# Editing a minibinder against a bacterial ribonuclease P protein

The target is the protein component of bacterial ribonuclease P.

Target sequence: MIDSCNQRTDFDLLKRSRRFSGRHYWMMFSPDATLARPRVAYAIGRNYGNAVQRNRIRRQSRSILRSHASSVPKGRYLIGVVRSTDGRTFSDLEVDLKTLISKVDNPK

Starting binder sequence: PFLLEQAEKEYDRTDKALKNGKKKPNYPKWVIDFQVLETYHEVTKDLFKAGKISDAELDNILAGLIKDFKALKKEILQ

Modelled complex:
Amino acid sequence: MIDSCNQRTDFDLLKRSRRFSGRHYWMMFSPDATLARPRVAYAIGRNYGNAVQRNRIRRQSRSILRSHASSVPKGRYLIGVVRSTDGRTFSDLEVDLKTLISKVDNPK
Amino acid sequence: PFLLEQAEKEYDRTDKALKNGKKKPNYPKWVIDFQVLETYHEVTKDLFKAGKISDAELDNILAGLIKDFKALKKEILQ
């Protein structure tokens, strides 16, 4: 189960956190093992597309994270989406997001 | 409106680079910082609309966001 980033502290910590870049997503991660569940926010703003497109990618991204929730390290995440969307599928998004999450154990 | 205009230029540059075969987005740090603030703003609006935060909490959060947006703009102009 995944919680939402909804407090000023969440975003202050994310602002200072490490950035990870994939093919379709970018991500920020602030580790915090004291959380009961990962906290996630989605940076799917005006750069992505119209409201319909934004809602669809947000739902897809949430679905991917929920299906892999047990393997998501505890902490705070900001998940951003690159506007260039030509030809991408749900599988493409899933692979990219899983790869980004696997990188959170990388050294500084 | 200044931050949005400058951010759109960076979005366009990155979009063109990705279409030209680069694997990863390469947004400048200030663009990411801008997106963090924009995301918090959107989350705050959603929470207020859902009745999960009070008028007073909304005002407090928005005041902090305005301050942060102004600080980011000042950094970019330097």
């Amino acid at each position: 189960m995944i919680d939402s980033c909804n407090q000023r502290t969440d975003f202050d910590l994310l602002k200072r956190s490490r950035r990870f870049s994939g093919r379709h997503y970018w991500m920020m991660f602030s580790p915090d093992a004291t959380l009961a569940r990962p906290r996630v926010a989605y940076a799917i703003g005006r750069n992505y597309g119209n409201a319909v497109q934004r809602n669809r990618i947000r739902r897809q991204s949430r679905s991917i994270l929920r299906s892999h929730a047990s393997s998501v390290p505890k902490g705070r995440y900001l998940i951003g989406v690159v506007r260039s969307t030509d030809g991408r599928t749900f599988s493409d998004l899933e692979v990219d997001l899983k790869t980004l999450i696997s990188k959170v154990d990388n050294p500084k | 409106p200044f931050l949005l205009e400058q951010a759109e230029k960076e979005y366009d540059r990155t979009d063109k680079a990705l279409k030209n075969g680069k694997k990863k987005p390469n947004y400048p740090k200030w663009v990411i910082d801008f997106q963090v603030l924009e995301t918090y703003h959107e989350v705050t609006k959603d929470l207020f609309k859902a009745g999960k935060i009070s008028d007073a909490e909304l005002d407090n959060i928005l005041a902090g966001l305005i301050k942060d947006f102004k600080a980011l703009k000042k950094e970019i102009l330097q």

All structures and binding changes here come from a model's predictions, not from measurements.

1. The starting design is our first reference, and its Y40 lies against target Q7, R8 and F11, hydrogen bonding to the R8 backbone, while E38 and I61 have no steady partners. Would E38→D + Y40→V + I61→V be expected to raise or lower binding? Lower it, most likely. The model cannot place this variant reliably, but valine may be too short to cover the surface that tyrosine did.

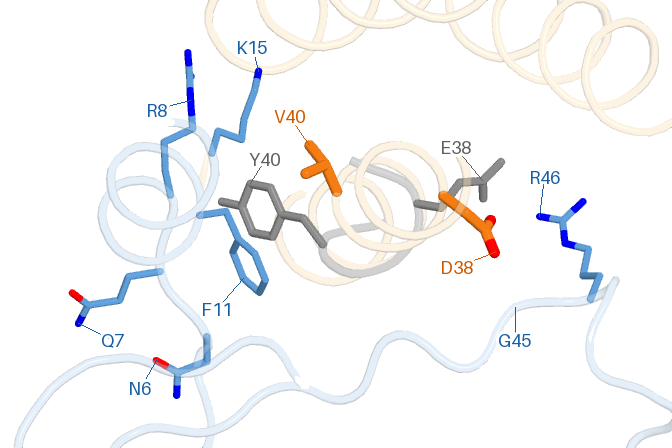
Y40→V and E38→D near target R8, F11 and R46, with old side chains gray, new ones orange and target residues blue. Dashes in these pictures mark polar contacts in a single prediction; the discussion ignores those that don't recur across predictions.

2. Binder Q35 rests on target W26, while I61 has no regular contact. Does Q35→Y + I61→D compromise recognition? No, predicted recognition is about the same, so the reference stays. Y35 still meets W26, and D61 forms a salt bridge with target R8. That gain may be offset by binder Y40 losing its Q7 contact and its hydrogen bond.

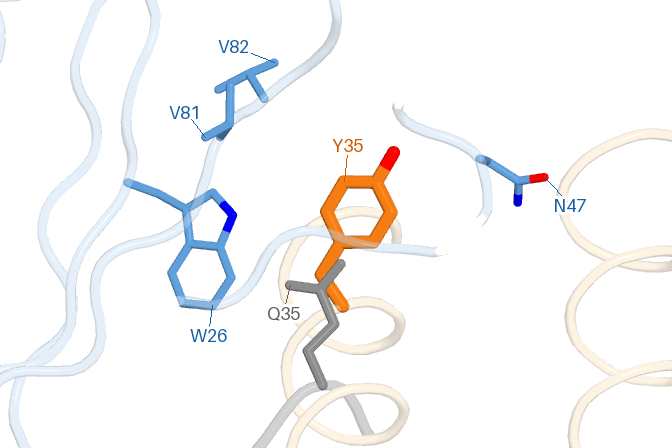
Q35→Y beside target W26, N47 and V82.

3. Binder V36 sits on target F11 and L78, and Y40 also leans on F11. Can you order V36→W + Y40→E without worrying about losing binding? No, predicted binding drops sharply. No dependable complex emerges. Tryptophan may crowd a site that fits valine, and glutamate would put a charge beside a hydrophobic ring.

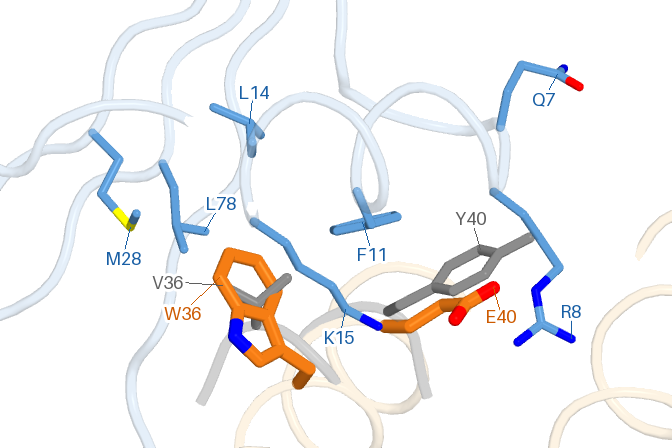
V36→W and Y40→E among target R8, F11, M28 and L78.

4. Binder L18 touches target V82, and Q35 touches target W26. If you tried L18→P + Q35→S, what would you anticipate? Essentially no change in predicted binding. P18 gives up the V82 contact, while the small S35 still reaches W26. Neither original side chain seems essential, although proline is usually a risk in a helix.

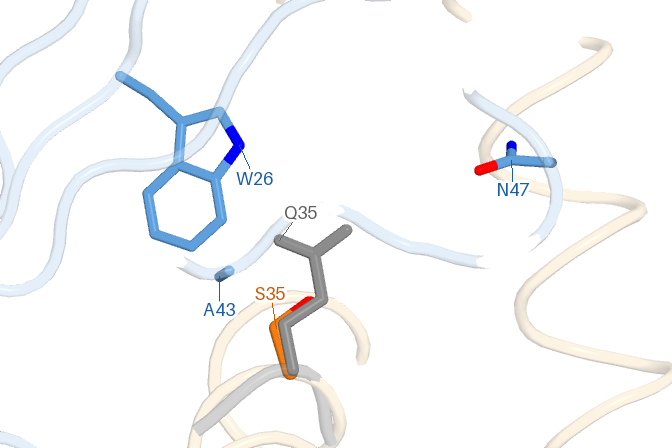
Q35→S with target W26, A43 and N47.

5. Binder Q35 meets target W26, T39 meets target F11 and L78, and G64 only grazes target R8. Does Q35→Y + T39→R + G64→W bind less or more avidly than the reference? Less avidly, the model predicts. Its placement is too uncertain to read contacts from. Since Y35 is tolerated in variant 2, suspicion falls on the added bulk at 39 or 64.

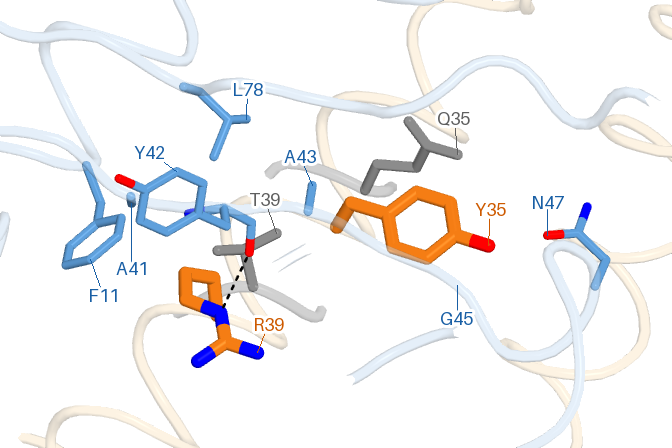
T39→R and Q35→Y near target F11, Y42 and L78.

6. Binder E8 pairs with target R83, K24 lies along target S21 and G22 near K103, and Y40 covers target Q7, R8 and F11. How, does E8→R + K24→R + Y40→F change binding? It leaves predicted binding much as it is. The binder's new R8 hydrogen bonds to target N47, and R24 to the backbone of target G22. F40 keeps all three packing partners without tyrosine's hydrogen bond, suggesting that the ring matters more than the hydroxyl.

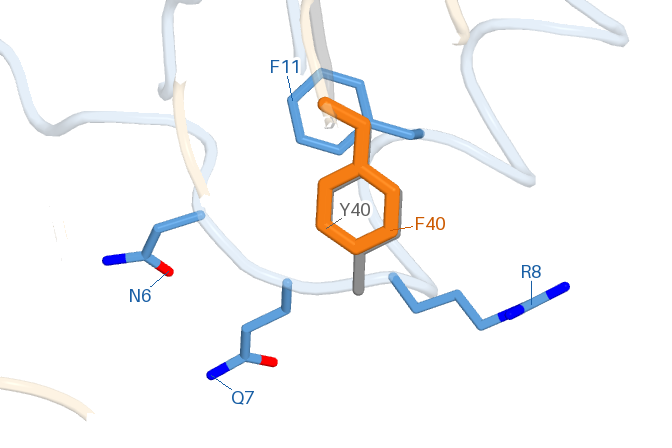
Y40→F beside target Q7, R8 and F11.

7. Binder E38 and N60 have no steady partners, whereas Y40 lies against target R8 and F11. Would E38→R + Y40→K + N60→M be expected to raise or lower binding? Lower it, most likely by a lot. The model finds no convincing arrangement. Lysine lacks the ring and could be repelled by target R8, though the other edits may contribute.

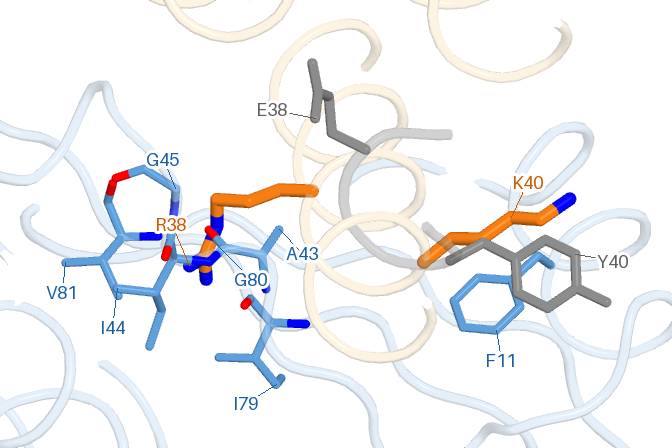
Y40→K and E38→R, laid onto the reference's pose, near target F11, A43 and G45.

8. Binder T39 contacts target F11 and L78, while L4 makes no consistent contact. Can you order L4→A + T39→K without fear of losing binding? Yes, predicted binding holds roughly steady. K39 keeps F11 and reaches target Y42, hydrogen bonding to its backbone. Other contacts come and go, perhaps balancing out. Positive charge at 39 therefore seems tolerable.

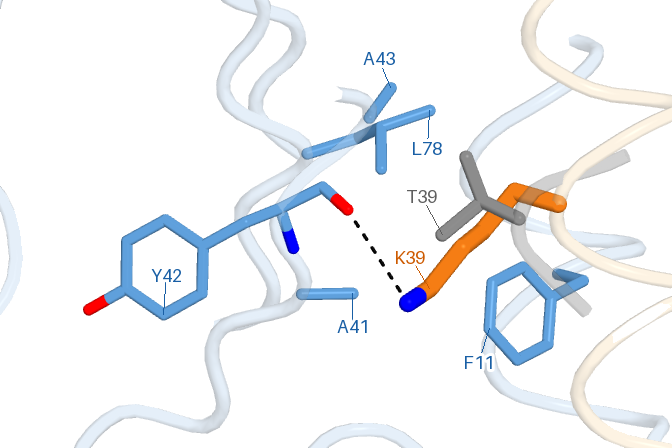
T39→K among target F11, Y42 and L78.

9. Binder I32 nestles against target R19, W26 and M28, and the loop residue K22 has no steady partner. What would you anticipate from K22→Q + I32→T? An improvement in predicted binding, making this the new reference. T32 still touches R19 and W26 and adds a hydrogen bond to R19, while binder V36 picks up M28. Threonine's hydroxyl and methyl plausibly suit this partly polar spot. Q22 gains no partner, though its effect is not tested separately.

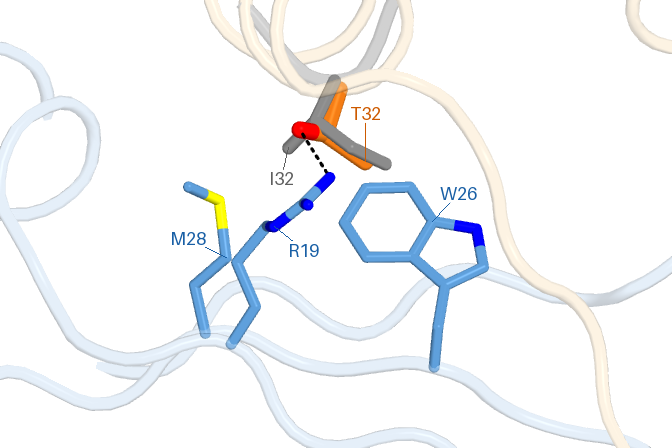
I32→T beside target R19, W26 and M28.

10. In this reference, binder D15 forms a salt bridge with target R83, and Y40 still covers target Q7, R8 and F11. Does D15→W + Y40→G bind less or more avidly? Far less avidly, by prediction. The binder shifts, W15 meets target N47, and G40 just brushes F11. Losing the ring is a likely cause, and glycine may also loosen the helix.

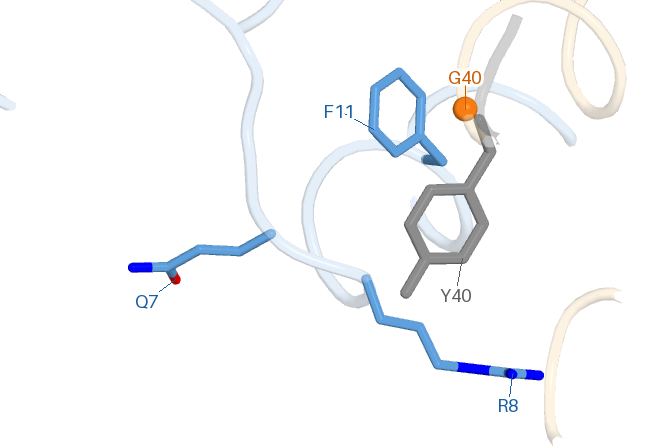
Y40→G with target Q7, R8 and F11.

11. Binder D15 pairs with target R83, while I61 and L62, on the third helix, have no regular target contacts. How does D15→L + I61→R + L62→S change binding? It greatly boosts predicted binding, and all three edits join the reference. R61 hydrogen bonds to the backbone of target N6, while L15 and S62 find no steady partners. The binder shifts, its E8 and D12 leaving R83 and its E8 and Y11 engaging target R46. The new bond or the new seating may explain the gain, but no single edit can take the credit.

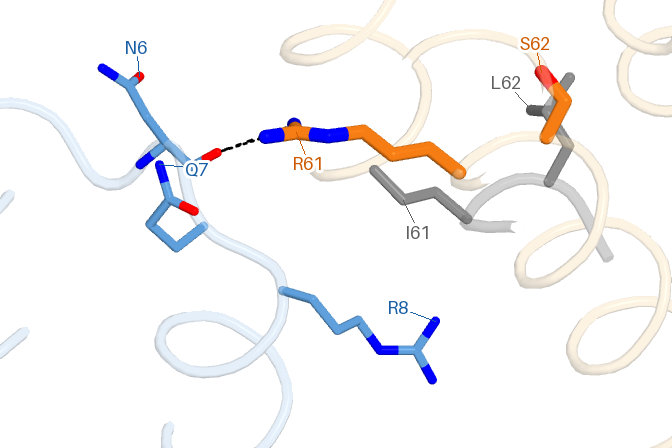
I61→R and L62→S near target N6, Q7 and R8.

12. Binder Q35 now hydrogen bonds to target R19 and touches W26, Y40 rests on target R8 and F11, and E42 pairs with target R46. Would Q35→S + Y40→I + E42→Y be expected to raise or lower binding? Lower it, and steeply. S35 keeps only W26, I40 keeps only F11, and Y42 merely skims target G45 and R46. The lost ring, salt bridge and hydrogen bond probably add up.

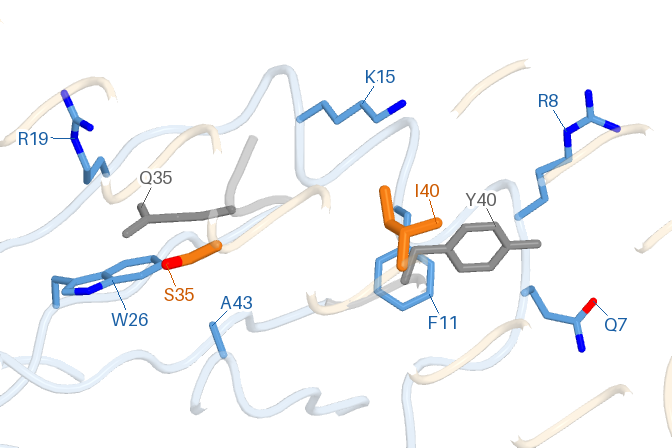
Y40→I and Q35→S among target R8, F11, R19 and W26.

13. Binder T39 lies on target F11 and L78, and L47 on target N6. Does T39→W + L47→N compromise recognition? Yes, predicted recognition suffers badly. W39 adds contacts with target L14, A41 and A43, but N47 hardly reaches N6, the binder shifts, and its T32 loses the hydrogen bond to target R19. The large ring may win local contacts at the expense of the overall fit.

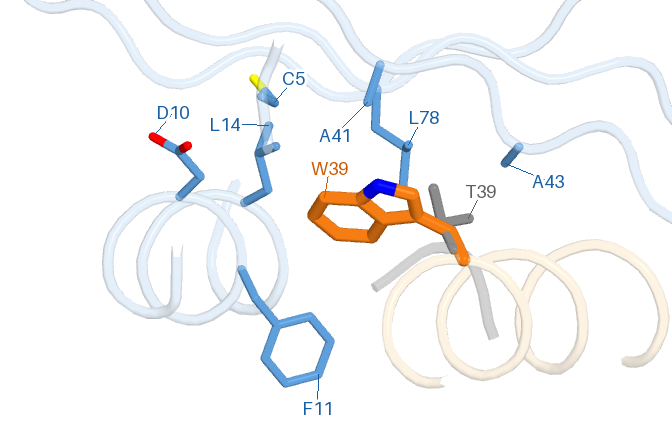
T39→W among target F11, L14, A41, A43 and L78.

14. Binder E38 lightly touches target G45 and R46, while Y40 presses on target R8 and F11. Can you order E38→A + Y40→D without worrying about binding? No, predicted binding drops. A38 has no steady contact, and D40 forms a salt bridge with R8 while still touching F11. The charge pair apparently does not make up for a broad aromatic face.

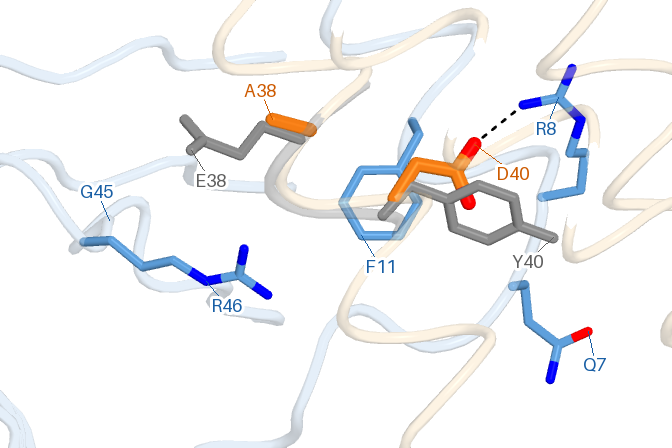
Y40→D and E38→A near target R8, F11 and R46.

15. Binder Y11 leans on target R46, and V36 fits among target F11, K15 and M28. If you tried Y11→D + V36→G, what would you anticipate? A large decline in predicted binding. G36 makes only glancing contact with target F11 and L78, probably leaving a gap. D11 pairs with R46, but binder E8 and E42 both lose their salt bridges to it.

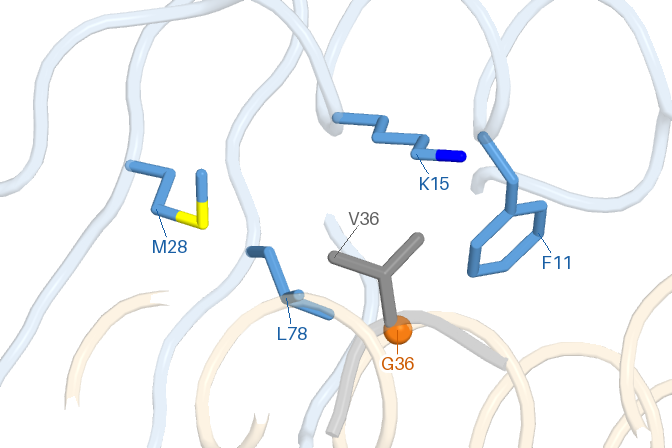
V36→G with target F11, K15, M28 and L78.

16. Binder V36 and Y40 both lie against target F11. Does V36→E + Y40→E bind less or more avidly than the reference? Much less avidly, the model predicts. It settles on no trustworthy pose. Burying two carboxylates against a hydrophobic surface would strip them of water, which probably costs too much.

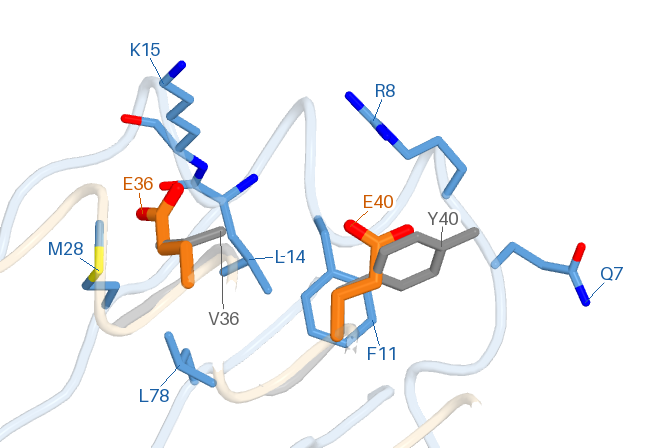
V36→E and Y40→E, laid onto the reference's pose, near target R8, F11 and M28.

17. Binder Y11 contacts target R46, and Q35 contacts target R19 and W26. In brief, how does Y11→Q + Q35→I change binding? It leaves predicted binding about the same, and the reference stays. Q11 has no steady partner, and I35 keeps W26 without the bond to R19. Binder E8 and T32 also lose their polar links, so the contacts do not explain the unchanged result. Y11 seems dispensable, which points toward V36→G in variant 15.

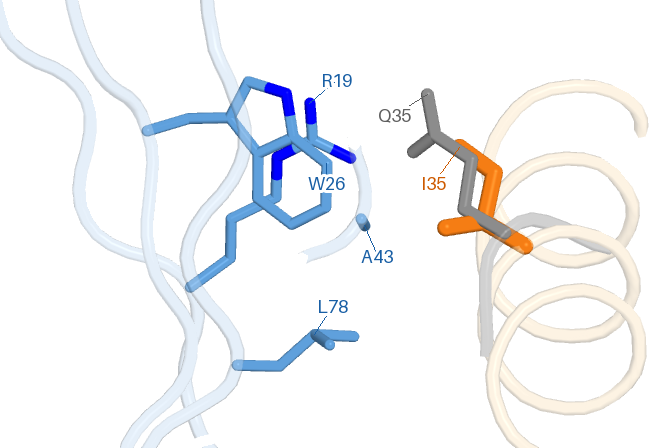
Q35→I beside target R19, W26 and L78.

The best design overall is variant 11, which carries D15→L + K22→Q + I32→T + I61→R + L62→S and is predicted to bind far better than the start.

Final binder sequence: PFLLEQAEKEYDRTLKALKNGQKKPNYPKWVTDFQVLETYHEVTKDLFKAGKISDAELDNRSAGLIKDFKALKKEILQ

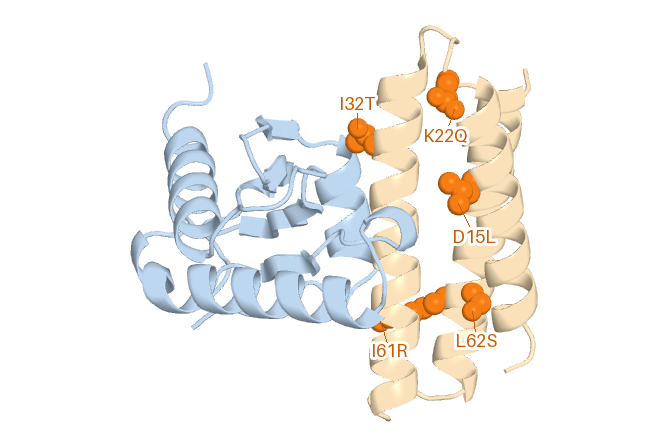
The final complex, with the target pale blue, the binder pale orange and side chains that differ from the start as orange spheres.

The predictions favor a binder whose second helix covers the hydrophobic surface around target F11, M28 and L78. Because edits always come in groups, the preferences at each position are inferences. Binder position 40 appears to need an aromatic ring, either tyrosine or phenylalanine, and 36 a compact hydrophobic side chain such as valine. Position 39 accepts threonine or lysine, and 35 tolerates quite varied side chains against target W26.

Around that core, the favored design makes polar contacts: binder T32 with target R19, binder R61 with the backbone of target N6, binder E8 and E42 with target R46, and binder D68 with target R8. The predictions argue against removing the ring at 40, putting glycine, glutamate or tryptophan at 36, and crowding 39 with tryptophan or possibly arginine.